# Side-chain replacements in an antibody Fv modelled against a Bacillales deaminase

A helical lysine is the most distinctive residue of this site on a deaminase from Bacillales, lying among acidic and hydrophobic neighbours and flanked by loops. All structures and binding effects described here were computed, not measured in a laboratory.

Target sequence: MTKQVVWTNDAPQPVGQYSPATRYGNLLVVGGNGPINHNTGEVVRGNFKEEARLTLKNMQAVIEAGGSSLSNVLKVTVYLANIKDFDEFNEVYSEFFPDVKSAPTRAVVGVAGLWGGISVETECLAVVNEE

Starting antibody Fv: VH: EVKLEESGGGLVQPGGSMKLSCAASGFSISSRSFDWVRQSPEKGLEWVAEIFSKSFGHAIHYAESVKGRFTVSRDDSKSSVYLQMNSLRAEDTGIYYCSGTTLSYWGQGTLVTVSA VL: QVVLTQSPGIMSASPGEKVTITCSASSSVNHIYWFQQKPGTSPKLWIYSTSNLASGVPARFRGSGSGTSYSLTISRMEAEDAATYYCQQEDIDSTTFGGGTKLEIK

Modelled complex:
């Protein structure tokens, strides 16, 4: 088995030395996603919950391009520029992971800063089911 | 959309007590954290207290200027946050706002005047 | 506790002038937030996380800075920009505001 790089036009294009996701066997490793409009390449600002929703939609698009789905996510890591956004993030997050019994593992941390001054970034690990 | 409305302000003598209310509508407050912020011509905006959601264990913090005299509380079943103010001083005079903890939405404020 | 010092306390600007308001922190902070307030109204979040314009804020506004030194800049003053501006920072157990800058139109 060899490492595969995952690309999609349905999520923001990388602008540096990183891939949207990588896959080895049935393990999919999805890189950090932020609130970028994939059509314009611009960071969306103005409202935290809209930024969180776009971030998770971008992550979902990369997951799907890798041959997986939200239901096959093992772990989500969430980075917040302000940890006090935790409750609003959880409201948005529950739109994507509504079933507590099957939710992925999760860590949410407040950080000193995120690239581009964004308010939220997410990454995940997922599996691709075999036929 | 969250809406906040403060009430309970008025005139009070030094050393007196007063309780402010902040009624929230448009969303459940059980997963929301709130701040009290006051404003006077002399000091401008001054943070007073915060009360966190259940996610943060209902943690409460106060500004040093009010610690021991003010008590913040919440009743999620009534969608309300409260500020009990005791041992009031002239310097506590101002407009009191309630706000979400990241200060992105505010009520209209209620005036508290502490005067002899 | 972090003390925020705004400068100047009061200033006037003519239409079209560049305006800079500064906010200095007594110790390093991660981000500064800016609020605009007009008389008789509640403060409005204007700039969040140092440099992000809140929804509806004109593009002539800019926030910048790091560490202990932050600023709000208006590239070209307009009459509607006359207001008091406050900087703010927060820590897990406290929040502090600057003393405010009253910006007047000439």
């Amino acid at each position: 088995m060899t490492k595969q790089v995952v690309w999609t036009n349905d999520a923001p294009q990388p602008v540096g030395q990183y891939s949207p996701a990588t896959r080895y066997g049935n393990l999919l490793v999805v890189g950090g996603n932020g609130p970028i409009n994939h059509n314009t390449g611009e960071v969306v600002r103005g409202n935290f919950k809209e930024e969180a929703r776009l971030t998770l939609k971008n992550m979902q698009a990369v997951i799907e391009a890798g041959g997986s789905s939200l239901s096959n996510v093992l772990k989500v890591t969430v980075y917040l520029a302000n940890i006090k956004d935790f409750d609003e993030f959880n409201e948005v997050y529950s739109e994507f992971f509504p079933d507590v019994k099957s939710a992925p593992t999760r860590a949410v941390v407040g950080v000193a800063g995120l690239w581009g001054g964004i308010s939220v970034e997410t990454e995940c690990l997922a599996v691709v089911n075999e036929e | 959309e969250v809406k906040l409305e403060e009430s309970g302000g008025g005139l009070v003598q030094p050393g007196g007590s007063m309780k402010l209310s902040c009624a929230a509508s448009g969303f459940s407050i059980s997963s929301r954290s709130f701040d009290w912020v006051r404003q006077s011509p002399e000091k401008g905006l001054e943070w007073v207290a915060e009360i966190f959601s259940k996610s943060f264990g209902h943690a409460i913090h106060y500004a040093e200027s009010v610690k021991g005299r003010f008590t913040v509380s919440r009743d999620d079943s009534k969608s309300s946050v409260y500020l009990q103010m005791n041992s009031l001083r002239a310097e506590d005079t101002g407009i009191y706002y309630c706000s979400g903890t990241t200060l992105s939405y505010w009520g209209q404020g209620t005036l508290v005047t502490v005067s002899a | 506790q972090v003390v925020l010092t705004q400068s100047p306390g009061i200033m006037s600007a003519s239409p079209g002038e560049k305006v800079t308001i500064t906010c200095s922190a007594s110790s390093s902070v991660n981000h500064i937030y800016w609020f605009q307030q007009k008389p008789g109204t509640s403060p409005k979040l204007w700039i969040y996380s140092t440099s992000n314009l809140a929804s509806g804020v004109p593009a002539r506004f800019r926030g910048s800075g790091s560490g202990t030194s932050y600023s709000l800049t208006i590239s070209r003053m307009e009459a509607e920009d006359a207001a008091t501006y406050y900087c703010q920072q927060e820590d897990i157990d406290s929040t502090t505001f600057g003393g405010g800058t009253k910006l007047e139109i000439k």

Residues are numbered sequentially along each chain. The lysine, target K84, initially formed salt bridges with heavy-chain E50 and light-chain E90. Each design was built on the running best, beginning with this Fv.

## Design 1

The replacements were heavy-chain R32->K + light-chain Y48->H + light-chain S55->K. R32 had formed a salt bridge with target E91, framework Y48 had hydrogen-bonded to target E51 and the G46 backbone, and S55 had also bonded to G46. The variant was predicted to be strongly destabilizing for binding. No reliable pose emerged, and the individual effects could not be separated.

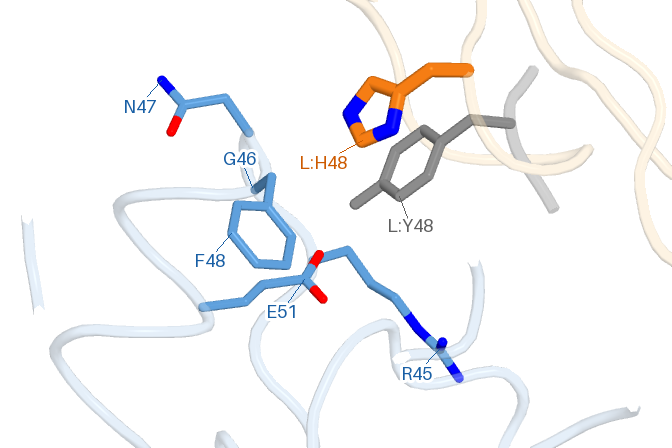
Light-chain Y48->H near target G46 and E51, with the old side chain gray, the new one orange and target residues blue. Throughout, dashed lines are the polar contacts of just the one model drawn; the text counts only contacts that most of the models share.

## Design 2

Heavy-chain F27->P + light-chain I92->P altered a CDR-H1 residue without steady target contact and a CDR-L3 residue that grazed target K84. The pair was predicted to be highly detrimental to binding. Its placement was uncertain; proline restricts the backbone and may have distorted either loop.

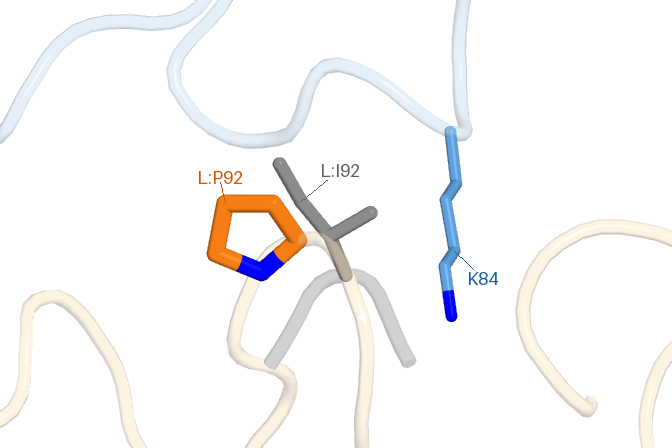
Light-chain I92->P beside target K84.

## Design 3

This design combined heavy-chain S53->A + heavy-chain S55->F + light-chain I92->V. Both CDR-H2 serines had hydrogen-bonded to target D87, S55 also lay against target F86, and I92 grazed target K84. The modelled Fv ended up binding much worse, without a dependable pose. Removing the hydroxyls that served the D87 carboxylate was a plausible cause.

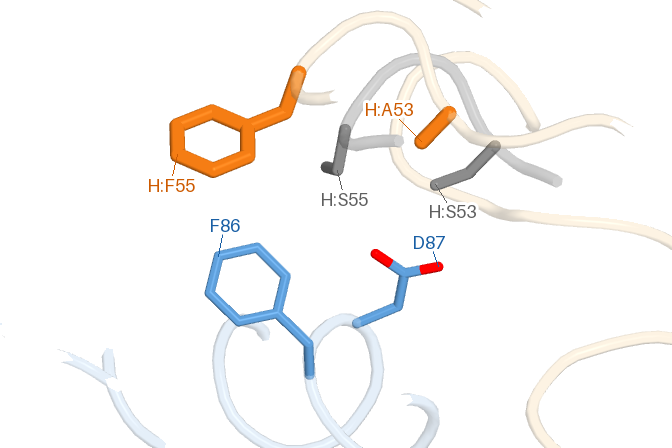
Heavy-chain S53->A + S55->F near target F86 and D87.

## Design 4

In light-chain H31->Q + E90->D, the CDR-L1 histidine had only brushed target A81, A112 and G113, while the CDR-L3 glutamate engaged target N82 and K84. Predicted association was favored over the running best, and both replacements were carried forward.

Q31 hydrogen-bonded to the target A81 backbone, the shorter D90 kept the N82 hydrogen bond and K84 salt bridge, and light-chain Y48 gained packing against target N47. The flexible amide may have reached the backbone more readily than the ring, although neither replacement was isolated.

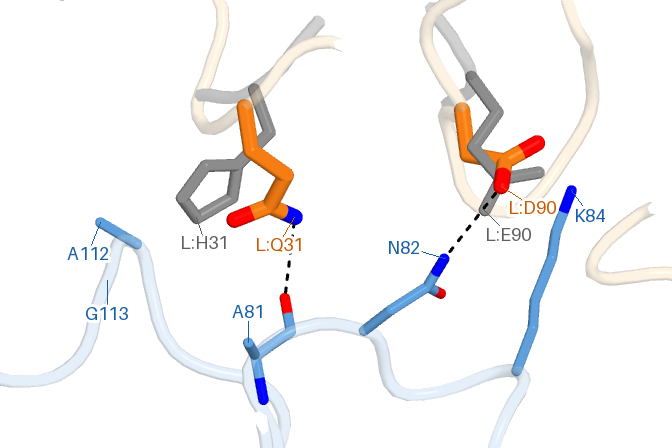
Light-chain H31->Q + E90->D near target A81, N82 and K84.

## Design 5

Light-chain S51->F + N52->S changed CDR-L2, where S51 had skimmed target G117 and N52 had hydrogen-bonded to target R45 and the G117 backbone. Computed affinity was essentially unchanged, and the running best stood.

F51 rested against G117, and S52 held R45 but not G117. Heavy-chain F56 lost contact with target I83. The new packing may have offset these losses.

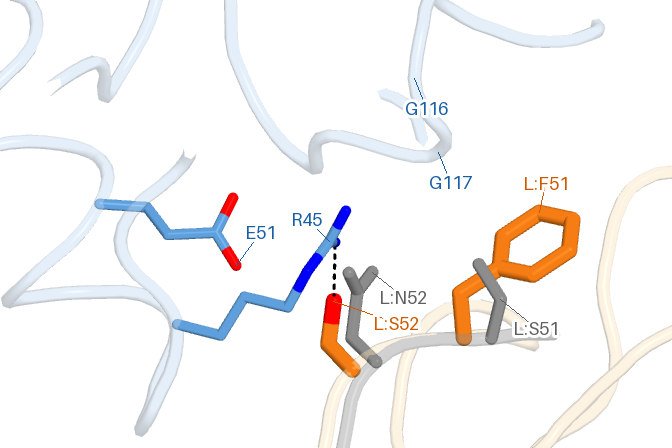
Light-chain S51->F + N52->S near target R45 and G117.

## Design 6

Heavy-chain F56->V + T102->R replaced a CDR-H2 ring lying against target I83 and F86 and a CDR-H3 threonine against target K84. The predicted verdict was severe destabilization of binding. No trustworthy pose was found. Valine would cover less hydrophobic surface, and arginine could have crowded or repelled the lysine.

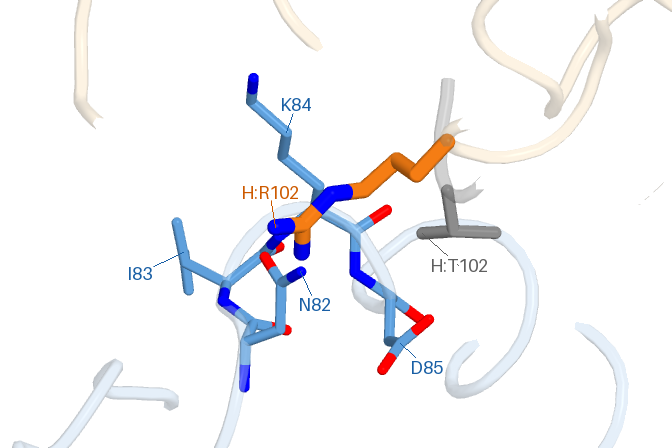
Heavy-chain T102->R, laid onto the earlier design's pose, near target K84 and D85.

## Design 7

Light-chain Y33->R + S55->G affected a tyrosine hydrogen-bonded to target N82 and a serine that packed against and bonded to target G46. The combination was predicted to be detrimental to binding.

R33 scarcely reached N82, G55 kept only the backbone-to-backbone bond, and light-chain Y48 lost its packing against target N47. These losses apparently outweighed a new bond from heavy-chain T102 to the target K84 backbone.

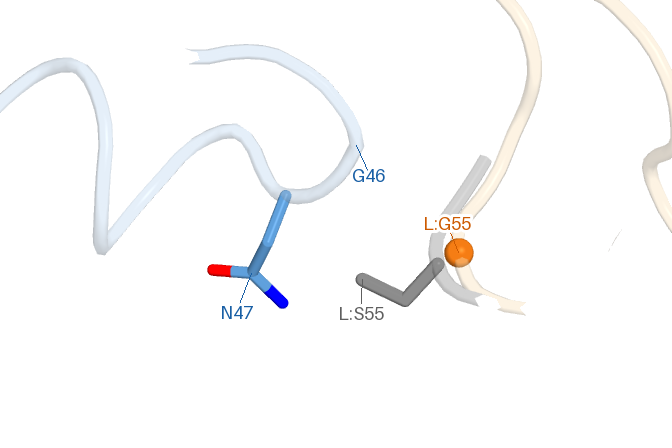
Light-chain S55->G beside target G46 and N47.

## Design 8

The next replacements were heavy-chain E50->Q + light-chain Y48->R. E50 had paired with target K84, and Y48 had packed against and bonded to target G46, N47 and E51. In the model, the Fv bound about as well as before, and the running best was retained.

Q50 hardly contacted K84, and light-chain S55 lost its bonds to G46. R48 kept a G46 backbone bond and formed a salt bridge with E51, which may have compensated.

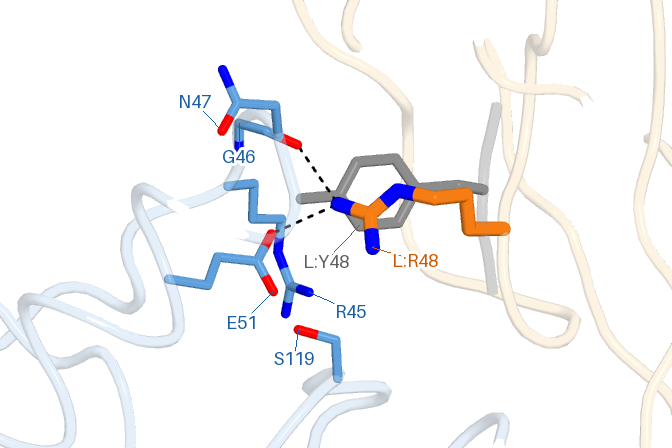
Light-chain Y48->R near target G46, N47 and E51.

## Design 9

Heavy-chain S53->N + light-chain Y33->V replaced hydrogen-bond partners of target D87 and N82, respectively. Computed association was disfavored relative to the running best.

N53 still bonded to D87, but heavy-chain S55 no longer did, and V33 made no steady contact. Light-chain packing against target G46 and N47 also diminished. Valine, short and nonpolar, probably could not substitute for the tyrosine's reach and hydroxyl.

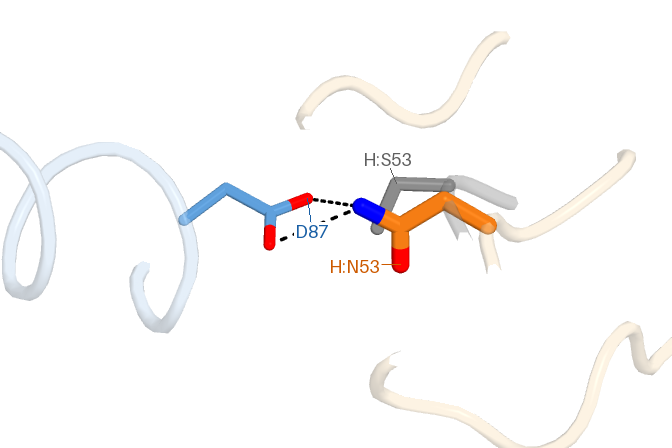
Heavy-chain S53->N beside target D87.

## Design 10

This design carried heavy-chain S53->P + light-chain Y48->I + light-chain L53->Y. S53 had bonded to target D87, Y48 to target G46, N47 and E51, and L53 had brushed target R45 and G46. Predicted affinity was greatly reduced. The Fv could not be placed reliably, perhaps because neither proline nor isoleucine offers a side-chain hydrogen bond.

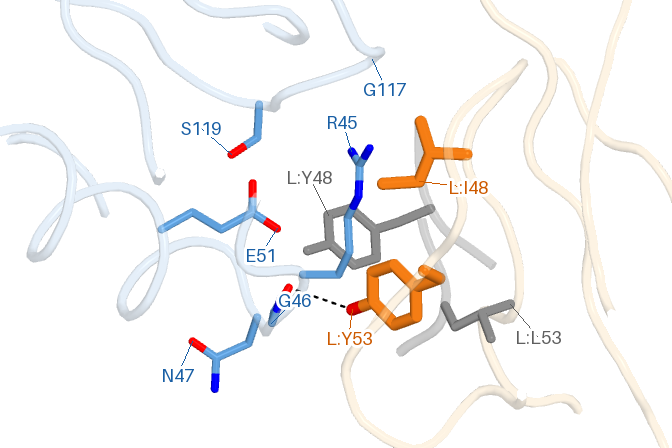
Light-chain Y48->I + L53->Y near target R45, G46 and E51.

## Design 11

Light-chain N52->S + L53->P + A54->V rewrote part of CDR-L2. N52 had bonded to target R45 and G117, L53 had grazed target R45 and G46, and A54 had grazed G46. The variant was predicted to stabilize binding and became the running best.

S52 retained R45, P53 packed against that arginine, and V54 remained peripheral. The G117 bond disappeared, as did a bond from light-chain S55 to G46. Proline may have usefully stiffened the loop, but its contribution was not isolated.

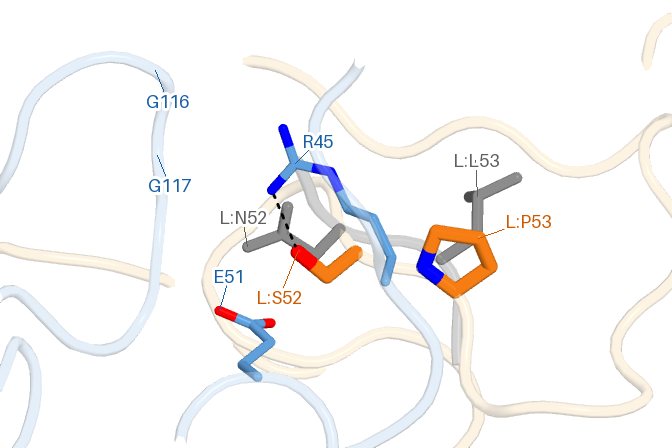
Light-chain N52->S + L53->P near target R45 and G117.

## Design 12

In heavy-chain S31->N + light-chain D91->T, the CDR-H1 serine had lightly touched target D87, and the CDR-L3 aspartate had bonded through its backbone to target K84. The pair was predicted to benefit binding and was carried forward.

Both contacts persisted, and light-chain S49 gained a hydrogen bond to the target G117 backbone. Removing a negative charge near an acidic surface may have helped, though the local contacts did not explain the gain.

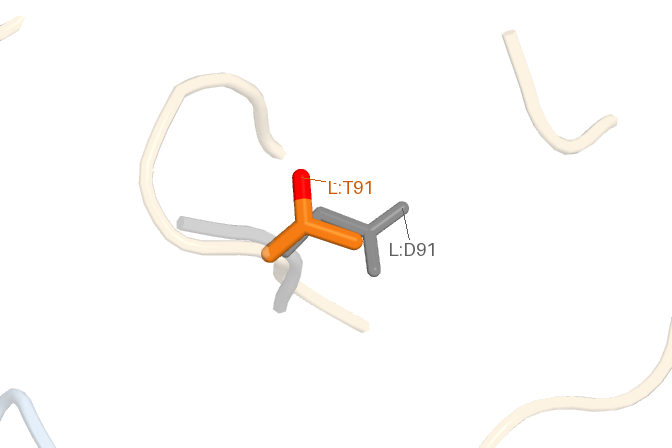
Light-chain D91->T, with no target residue close enough to be drawn.

## Design 13

Light-chain Y33->F + Y48->W replaced the tyrosines that bonded to target N82 and to target G46, N47 and E51, respectively. The Fv ended up with far weaker predicted binding and no credible pose. Both positions remained aromatic, suggesting that a lost hydroxyl or the bulk of tryptophan was responsible.

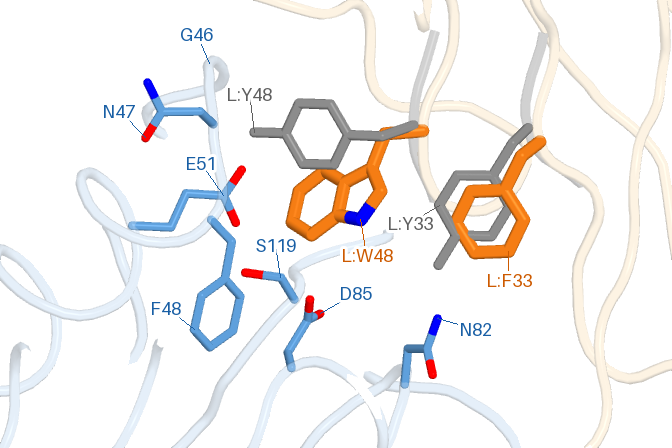
Light-chain Y33->F + Y48->W near target N82, G46 and E51.

## Design 14

Heavy-chain N31->R + light-chain N30->I changed residues that had skimmed target D87 and rested against target A112, respectively. Modelled association was less favorable than for the running best.

R31 formed no salt bridge with D87, and I30 still lay against A112. Light-chain S49 lost its bond to target G117, a possible but indirect explanation.

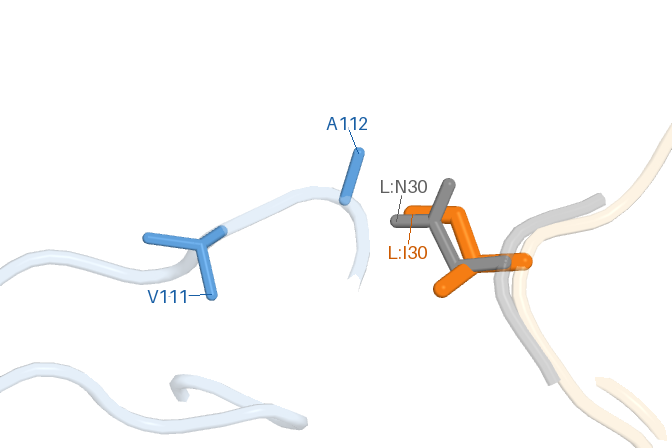
Light-chain N30->I beside target V111 and A112.

## Design 15

The replacements were heavy-chain K54->A + light-chain Q31->I + light-chain V54->M. K54 had no steady target contact, Q31 had bonded to the target A81 backbone, and V54 had brushed target G46. Computed affinity fell sharply.

A54 remained out of contact, I31 lost the A81 bond, and heavy-chain T101 stopped packing against target E88. M54 reached target N47, and light-chain S55 regained a G46 bond. Losing the glutamine amide probably contributed, although the contacts did not fully explain so large a decline.

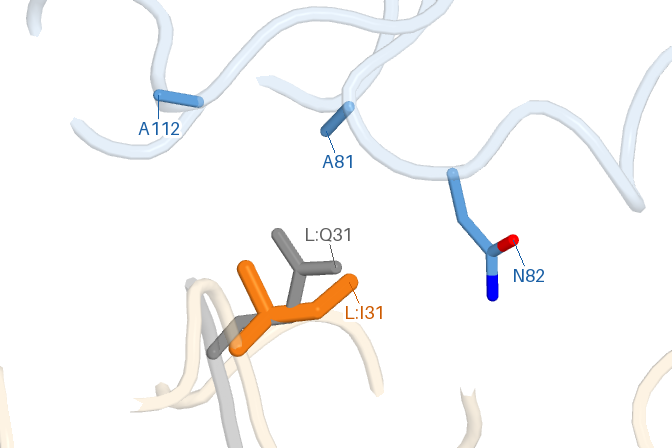
Light-chain Q31->I near target A81 and N82.

## The overall best design

Design 12 was the overall best, with a confidently modelled interface and far better predicted binding than the start. It carried heavy-chain S31->N and light-chain H31->Q + N52->S + L53->P + A54->V + E90->D + D91->T.

Final sequence: VH: EVKLEESGGGLVQPGGSMKLSCAASGFSISNRSFDWVRQSPEKGLEWVAEIFSKSFGHAIHYAESVKGRFTVSRDDSKSSVYLQMNSLRAEDTGIYYCSGTTLSYWGQGTLVTVSA VL: QVVLTQSPGIMSASPGEKVTITCSASSSVNQIYWFQQKPGTSPKLWIYSTSSPVSGVPARFRGSGSGTSYSLTISRMEAEDAATYYCQQDTIDSTTFGGGTKLEIK

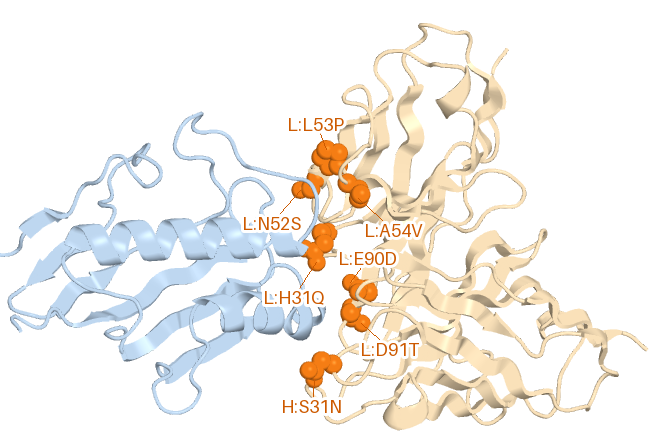
The final complex, with the target pale blue, the binder pale orange and side chains differing from the start as orange spheres.

## What the predictions favor

Because replacements were always combined, these preferences are inferences. The predictions favored surrounding target K84 with carboxylates at light-chain 90 and heavy-chain 50, plus packing from heavy-chain F52 and T102; the heavy-chain charge was dispensable in one combination. Target D87 suited small hydroxyls at heavy-chain 53 and 55, and target I83 and F86 suited an aromatic ring at heavy-chain 56.

The target's loops favored hydrogen-bonding partners on the light chain: glutamine at 31 for A81, tyrosine at 33 for N82, and tyrosine at 48 for G46, N47 and helical E51, with arginine a possible alternative there. Light-chain S52 and P53 suited target R45, and light-chain S55 suited target G46.

The predictions argued against nonpolar replacements for these hydrogen-bonding residues, histidine or tryptophan at light-chain 48, and positive charge beside target K84. Proline depended on context, appearing in an improved design at light-chain 53 but only in much poorer ones elsewhere.